Designing a minibinder against a DUF559 domain

The target is the DUF559 domain-containing protein from Propionibacterium freudenreichii.

Target sequence: MTLPGVESALESRYVRNVVRDHGLPEGERQVWLGRTRVDCLIPEYGLIIELDGRAHHEHRRFRDMGRDNANLVDRGLVTLRYGWHDVATRPCSVARQLASILHRRGWDGSPRPCKRCRQPGPQLH

Starting binder: SSRNRVYRVPFRGASLRQLRRQQRRMLRENSPDERATVEFVYPDSGRSVRVEFTPRQFARYVRRIARRRRRRRRRQ

The two are predicted to dock like this:
């Protein structure tokens, strides 16, 4: 275990605003798969969650896709990638998407609406 | 390390008895902060995933599975 408190603000916001606020399975954080470490693994549903807070993904997209494809083909693990924009500005949409994927993979639960889900915004019209 | 202990469990549908048996073995054979290899096996395909859990992390996983199964039975 590395130093406590090296947890990113994006990971904390994901756990609070996407997972806990909507009653989703939390999984285990900072999990080693061979020689690499993933941000979150939900082992019972075969999901990796990667939280990418940098704006570099356009330059590294091919390598990330290759790693994700290898995890799928070799390990049967599907990778879902979310960034700051997704988690900070639309956590309810992320939660809805994640809940749909969890349900397709055998989750019996239902997502809860959070306070943000019940705040209709006029700016979307 | 000098020991290649692997704790194998079904990926879905493992009984609590199976999970608790592996949890007890893991606690006997590893220190609390030592990462151990857990292998989740898909019974239908034979595929597996190896992950590193400490005994504490695995115990937490087993407790969550048990609590979720108890809540679902009561609501039905």
């Amino acid at each position: 275990m590395t130093l406590p408190g090296v947890e990113s603000a994006l990971e904390s916001r994901y756990v609070r605003n996407v997972v806990r606020d909507h009653g989703l399975p939390e999984g285990e954080r900072q999990v080693w798969l061979g020689r690499t470490r993933v941000d979150c693994l939900i082992p019972e549903y075969g999901l990796i969650i990667e939280l990418d807070g940098r704006a570099h993904h356009e330059h590294r997209r091919f390598r990330d896709m290759g790693r994700d494809n290898a995890n799928l083909v070799d390990r049967g693990l599907v990778t879902l990638r979310y960034g700051w924009h997704d988690v900070a500005t639309r956590p309810c949409s992320v939660a809805r998407q994640l809940a749909s994927i969890l349900h397709r993979r055998g989750w019996d639960g239902s997502p809860r609406p959070c306070k943000r889900c019940r705040q209709p915004g006029p700016q979307l019209h | 390390s000098s020991r290649n202990r692997v704790y194998r469990v079904p990926f879905r549908g493992a009984s609590l008895r199976q999970l608790r048996r592996q949890q007890r073995r893991m606690l006997r054979e590893n220190s609390p902060d030592e990462r151990a290899t857990v292998e989740f096996v898909y019974p239908d395909s034979g595929r597996s995933v190896r992950v590193e859990f400490t005994p504490r992390q695995f115990a937490r996983y087993v407790r969550r599975i048990a609590r979720r199964r108890r809540r679902r039975r009561r609501r039905q």

Every structure here is computed, and every effect comes from a prediction of the interface rather than a measurement.

1. The first mutant combines F11L, F40Y and R72A, and is predicted to be harmless, about level with the starting design. In a binder loop, F11 rests against the target's P43 and G46; leucine stays on P43 and touches E44 in place of G46. On the binder's second strand, tyrosine covers that same proline as F40 does. Alanine in the second helix gives up R72's salt bridge to the target's D108. The bridge may be dispensable, though the three swaps could mask one another. None is kept.

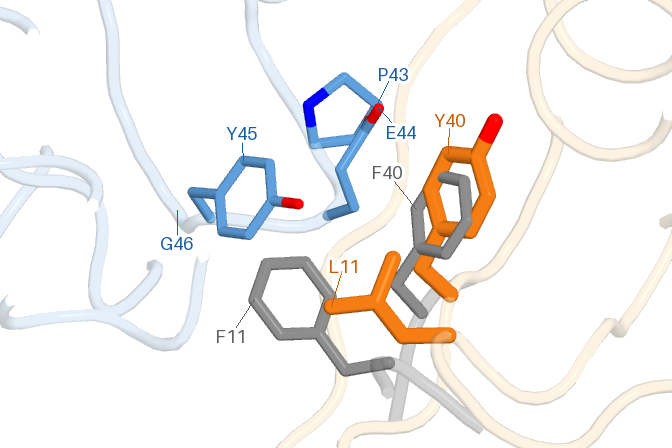
F11L and F40Y beside the target's P43, E44, Y45 and G46, with old side chains in gray, new ones in orange and target residues in blue. In every panel, a dashed line is a polar contact in that particular model; the discussion ignores those that don't recur across predictions.

2. F53Y, on the binder's third strand, gives a predicted loss against the starting design. The phenylalanine lies against the target's E28 and V31, and with tyrosine the complex can no longer be modelled with confidence. The swap adds only a hydroxyl, which needs both room and a polar partner. This design may not accommodate it, but there is no reliable structure to show why. F53 stays.

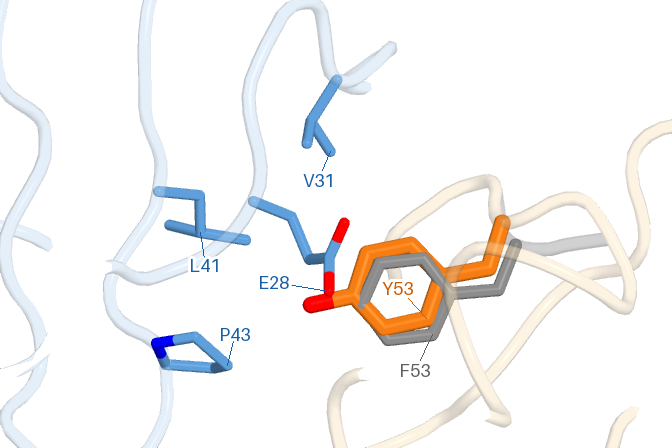
F53Y with the target's E28, V31, L41 and P43.

3. Y42F, on the second strand, is predicted to be harmful. The binder's tyrosine makes a hydrogen bond to the backbone of G76 in a target loop, and phenylalanine lacks the hydroxyl needed for it. The mutant's position on the target becomes uncertain, which suggests that this bond helps seat the starting design. The swap is dropped.

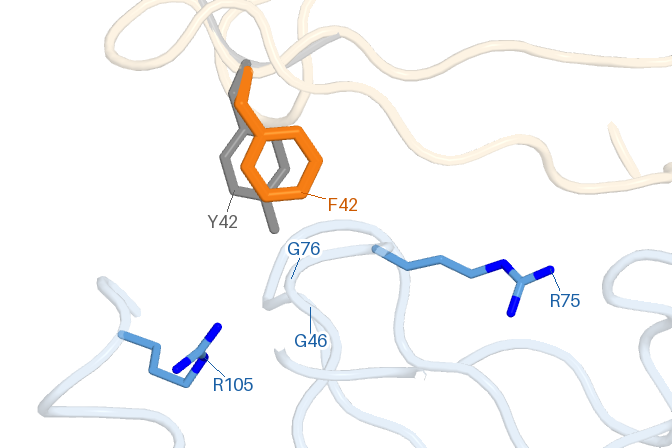
Y42F laid onto the earlier design's pose, near the target's G46, R75, G76 and R105.

4. With R35E, the binder is expected to be much weaker. R35 sits in a binder loop and leans on the target's W32; the mutant has no dependable placement. Arginine suits a tryptophan, offering a long chain and a flat, positive tip to the electron-rich ring. Glutamate is shorter and negative, so it probably cannot fill that role. The starting design remains the best design so far.

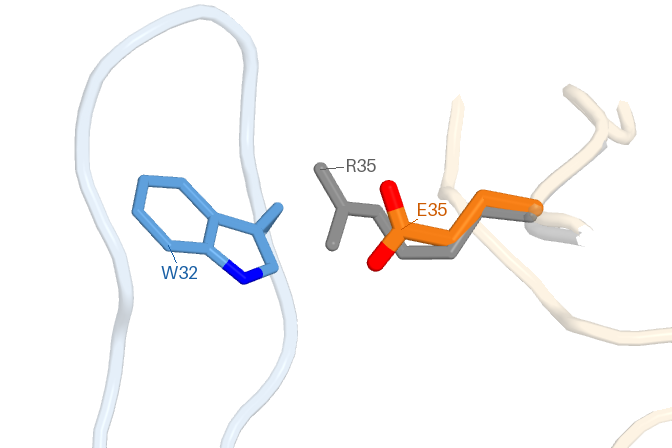
R35E laid onto the earlier design's pose, next to the target's W32.

5. E52G, on the third strand, makes little predicted difference. The binder's E52 forms a backbone-to-backbone hydrogen bond with the target's W32, as paired strands do, and also rests its side chain on that residue. Glycine loses the side-chain contact but keeps the bond. The main chain therefore seems to be what counts at this position. The swap is not carried forward.

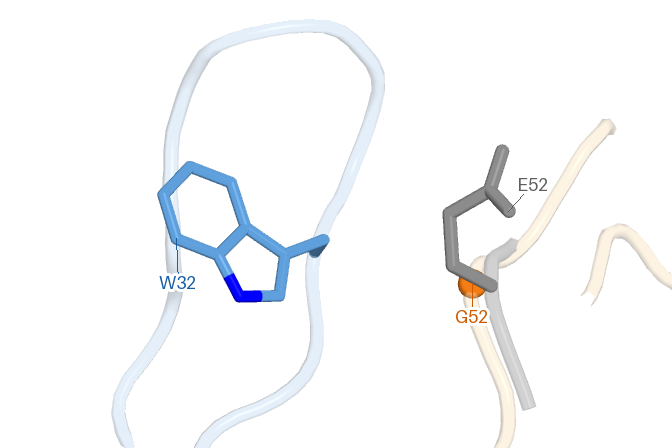
E52G and the target's W32.

6. A predicted loss follows from R12P. This binder loop arginine donates a hydrogen bond to the backbone of the target's R105, and the proline mutant cannot be placed reliably. Proline has no hydrogen to donate and also restricts the shape of a loop, so either the missing bond or the stiffer backbone could be responsible. R12 is retained.

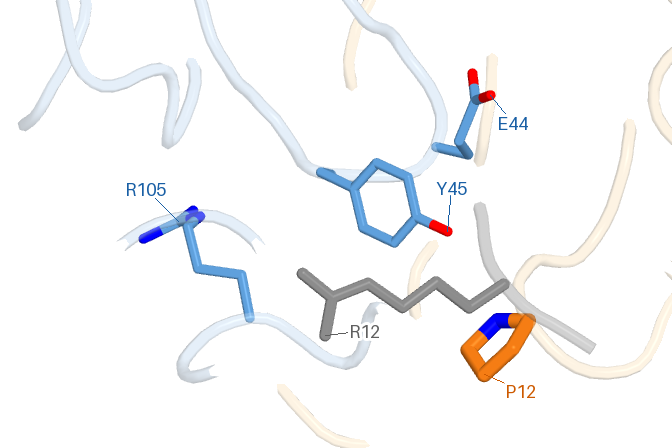
R12P laid onto the earlier design's pose, with the target's E44, Y45 and R105.

7. E52H is predicted to be harmless, with no real gain over the starting design. Like the glutamate, histidine pairs its backbone with the target's W32 and lies against that residue. It also reaches the target's L33 and makes a hydrogen bond to the backbone of G34. These additions bring no evident benefit, which fits the earlier glycine mutant: the position tolerates quite different side chains while the strand pairing holds. The design is left unchanged.

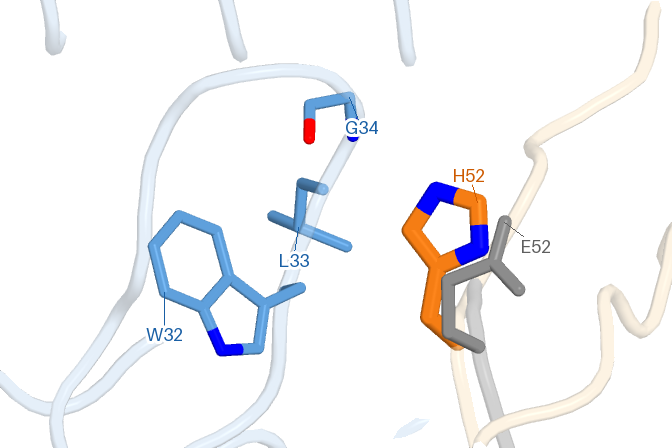
E52H alongside the target's W32, L33 and G34.

8. R12K, Y42F and R60N together are expected to make a weaker binder. Each alters a polar link to the target: R12 to the backbone of R105, Y42 to the backbone of G76, and R60, in the second helix, to E28 through a salt bridge. Lysine keeps the charge with less reach, phenylalanine lacks the hydroxyl, and asparagine is short and neutral. The modelled arrangement is too uncertain to read. Y42F is already unfavorable alone, so the other two swaps cannot be judged, and all are discarded.

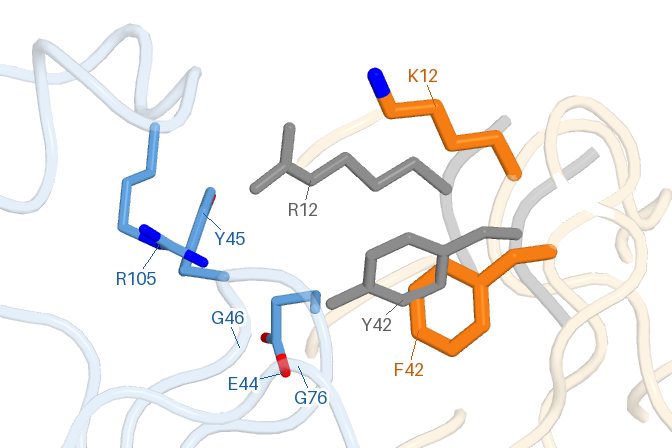
R12K and Y42F with the target's E44, Y45, G46, G76 and R105.

9. The mutant carrying D44R, V49L and E52Q shows a predicted gain. Binder position 44, in a loop, makes no consistent contact with the target as either aspartate or arginine. On the third strand, leucine lies against the target's R75 and L77 just as valine does, and glutamine preserves the backbone bond and side-chain contact with the target's W32. Since the partners are unchanged, they do not explain the gain. Leucine may fit more snugly, or removing two acids may suit a target surface rich in glutamates, but no one swap can take the credit. All three are carried forward in the best design so far.

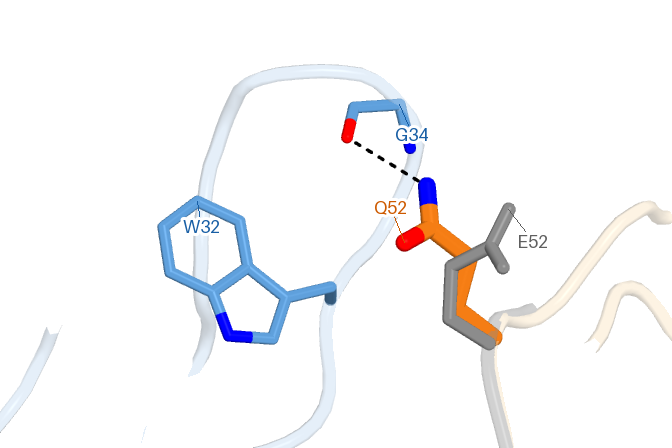
E52Q with the target's W32 and G34.

10. Adding Y42F, R50M and Y61K to that design is predicted to be harmful. Here the binder's Y42 only grazes the target's R75, and phenylalanine loses steady contact. Position 50, on the third strand, stays peripheral, with arginine brushing the target's L33 and methionine brushing W32 and L33. The larger change is in the second helix, where Y61 lies over the target's P43 and E44. Lysine leaves the proline and forms salt bridges with the target's E28 and E44.

The surroundings shift too. The binder's R60 and Q57 lose their contacts with the target's E28, while Q57 gains a bond to the backbone of Q30, R64 bridges to E26, and V51 touches V31. Lysine may be displacing R60 rather than adding to it, although Y42F and R50M could also contribute to the loss. None is kept.

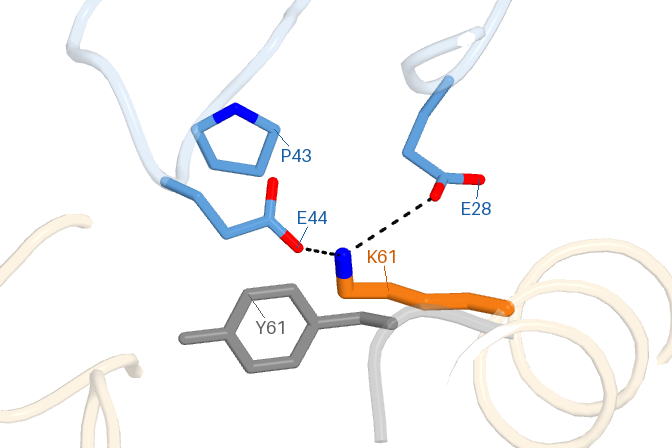
Y61K with the target's E28, P43 and E44.

11. L49I is expected to give a weaker binder than the best design so far. Isoleucine touches the same target residues, R75 and L77, and the binder's Y42 even gains a hydrogen bond to the backbone of that R75, so the contacts do not account for the loss. Shape may be the reason: isoleucine, like the original valine, branches next to the backbone, whereas leucine carries its bulk farther out. Leucine stays.

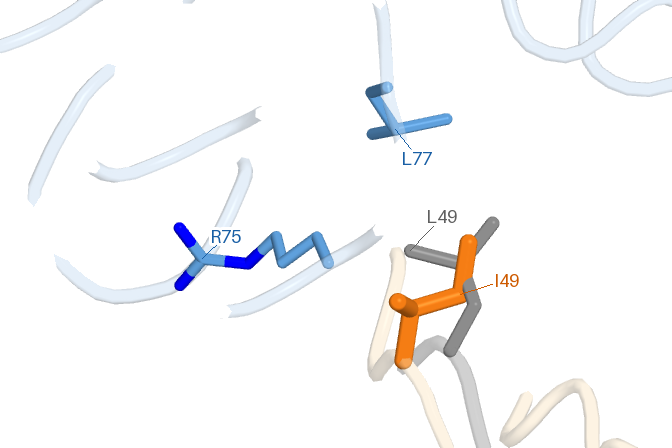
L49I against the target's R75 and L77.

12. V51P, Q52R and R60D bring a large predicted loss. Beforehand, the binder's V51 nestles against the target's L33 and L41, Q52 pairs with W32, and R60 lies along E28 and forms a salt bridge with it. Afterwards, no trustworthy complex emerges. Proline could distort the strand right beside the backbone pairing, and aspartate puts a negative charge where it could repel the target's E28. Either is a plausible cause, but neither is separated from the other or from Q52R. The mutant is set aside.

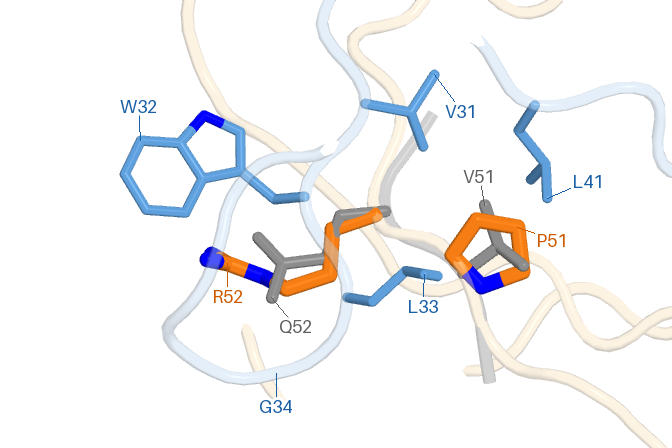
V51P and Q52R with the target's V31, W32, L33, G34 and L41.

13. Q57E, in the second helix, is predicted to be very harmful. The binder's glutamine sits against the target's E28 and makes a hydrogen bond to the backbone of R29, while the glutamate mutant has no well-defined position. The two side chains are nearly the same size, so chemistry is the likely cause. Glutamate cannot donate a hydrogen bond to a backbone carbonyl, and it brings a like charge next to the target's E28. Q57 is retained.

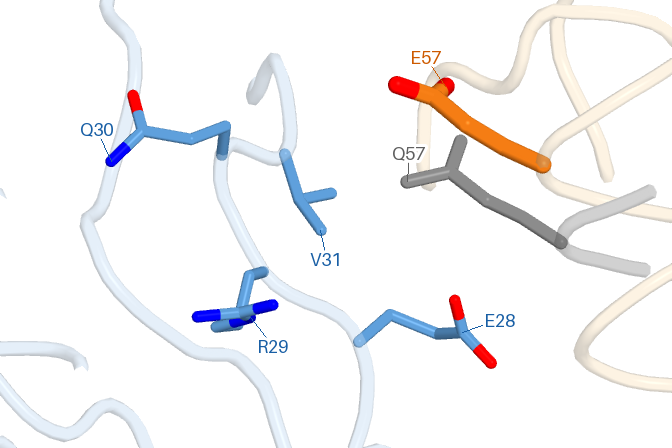
Q57E near the target's E28, R29, Q30 and V31.

14. Y61W is predicted to be helpful. Where tyrosine lies over the target's P43 and E44, tryptophan makes a hydrogen bond to E44, presumably through its ring NH. The binder's Q57 also gains a bond to the backbone of the target's Q30. In exchange, the binder's R64 loses a salt bridge to the target's E44, and R68 loses its contact with Y45 and its bond to the backbone of G106. The larger ring may settle the helix more favorably, though this mixed exchange gives no clear explanation. W61 joins the best design so far.

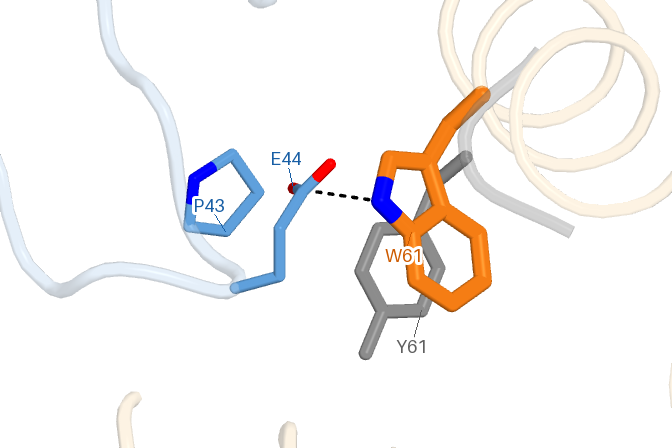
Y61W with the target's P43 and E44.

15. For R68Y, farther along the same helix, the predicted loss is large. The binder's arginine now only skims the target's E44 and Y45, whereas tyrosine lies against W107 and makes a hydrogen bond to D108. The new contacts look attractive and do not explain the result. A flexible positive side chain may suit the space near the target's E44 and D108 better than a rigid neutral ring does. R68 stays.

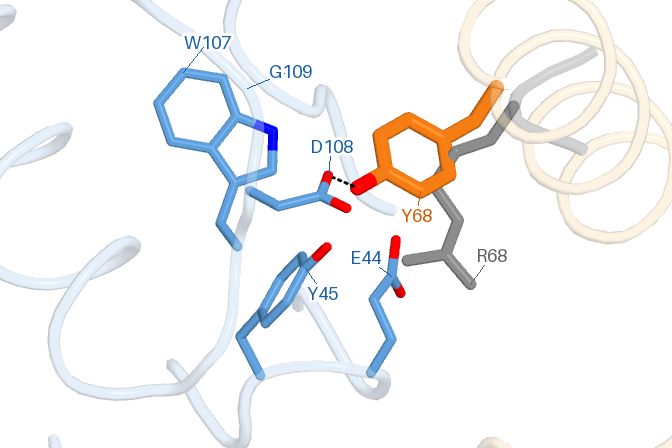
R68Y among the target's E44, Y45, W107, D108 and G109.

16. F53Y, now made on the design containing W61, is expected to give a stronger binder. Tyrosine lies against the target's E28 and V31, just as phenylalanine does, and no new hydrogen bond from it accounts for the gain. This same swap is unfavorable in the starting design, so its effect depends on the rest of the binder. The intervening swaps may have adjusted the fit enough to accommodate the hydroxyl. Y53 is kept.

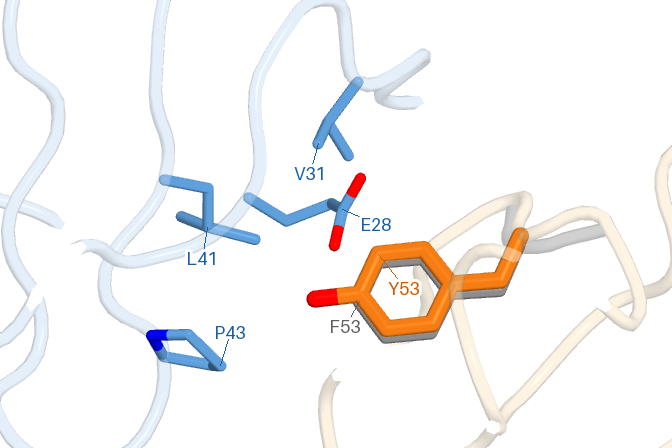
F53Y with the target's E28, V31, L41 and P43.

The best design overall carries D44R, V49L, E52Q, F53Y and Y61W. It is predicted to be a much stronger binder than the start, and its interface is modelled with confidence.

Final binder: SSRNRVYRVPFRGASLRQLRRQQRRMLRENSPDERATVEFVYPRSGRSLRVQYTPRQFARWVRRIARRRRRRRRRQ

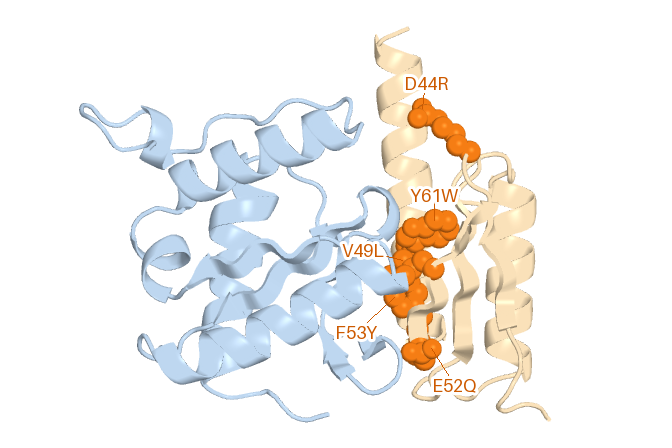
The whole final complex, with the target in pale blue, the binder in pale orange and side chains that differ from the start as orange spheres.

Against this target, the predictions favor a strand that pairs with the target's W32 through the backbone of binder position 52, where the side chain can vary. Around it, the binder's L49 meets the target's P43, R75 and L77, V51 meets L33 and L41, and an aromatic ring at 53 meets E28 and V31. Leucine is preferred to isoleucine at 49, and tyrosine is preferred at 53 only in the later design. The binder's F11 and F40 cover the target's P43, while R35 rests on W32.

Along the second helix, the predictions favor hydrogen-bond donors and positive charge. The binder's Q57 bonds to the backbone of the target's R29 and Q30, R60 and R64 bridge to E28, and R68 bonds to Y45. The binder's R72 and R75 reach the target's D108, though R72 may be optional. Tryptophan is favored at 61, even though it has no clear target contact in the final model.

The predictions argue against glutamate at binder positions 35 and 57, proline at 12, tyrosine at 68 and removal of the Y42 hydroxyl. Proline at 51 and aspartate at 60 are also suspect, but are seen only in combination. Extra contacts alone do not ensure a predicted gain, and a swap that is unfavorable in one design can deserve another try once the binder has changed.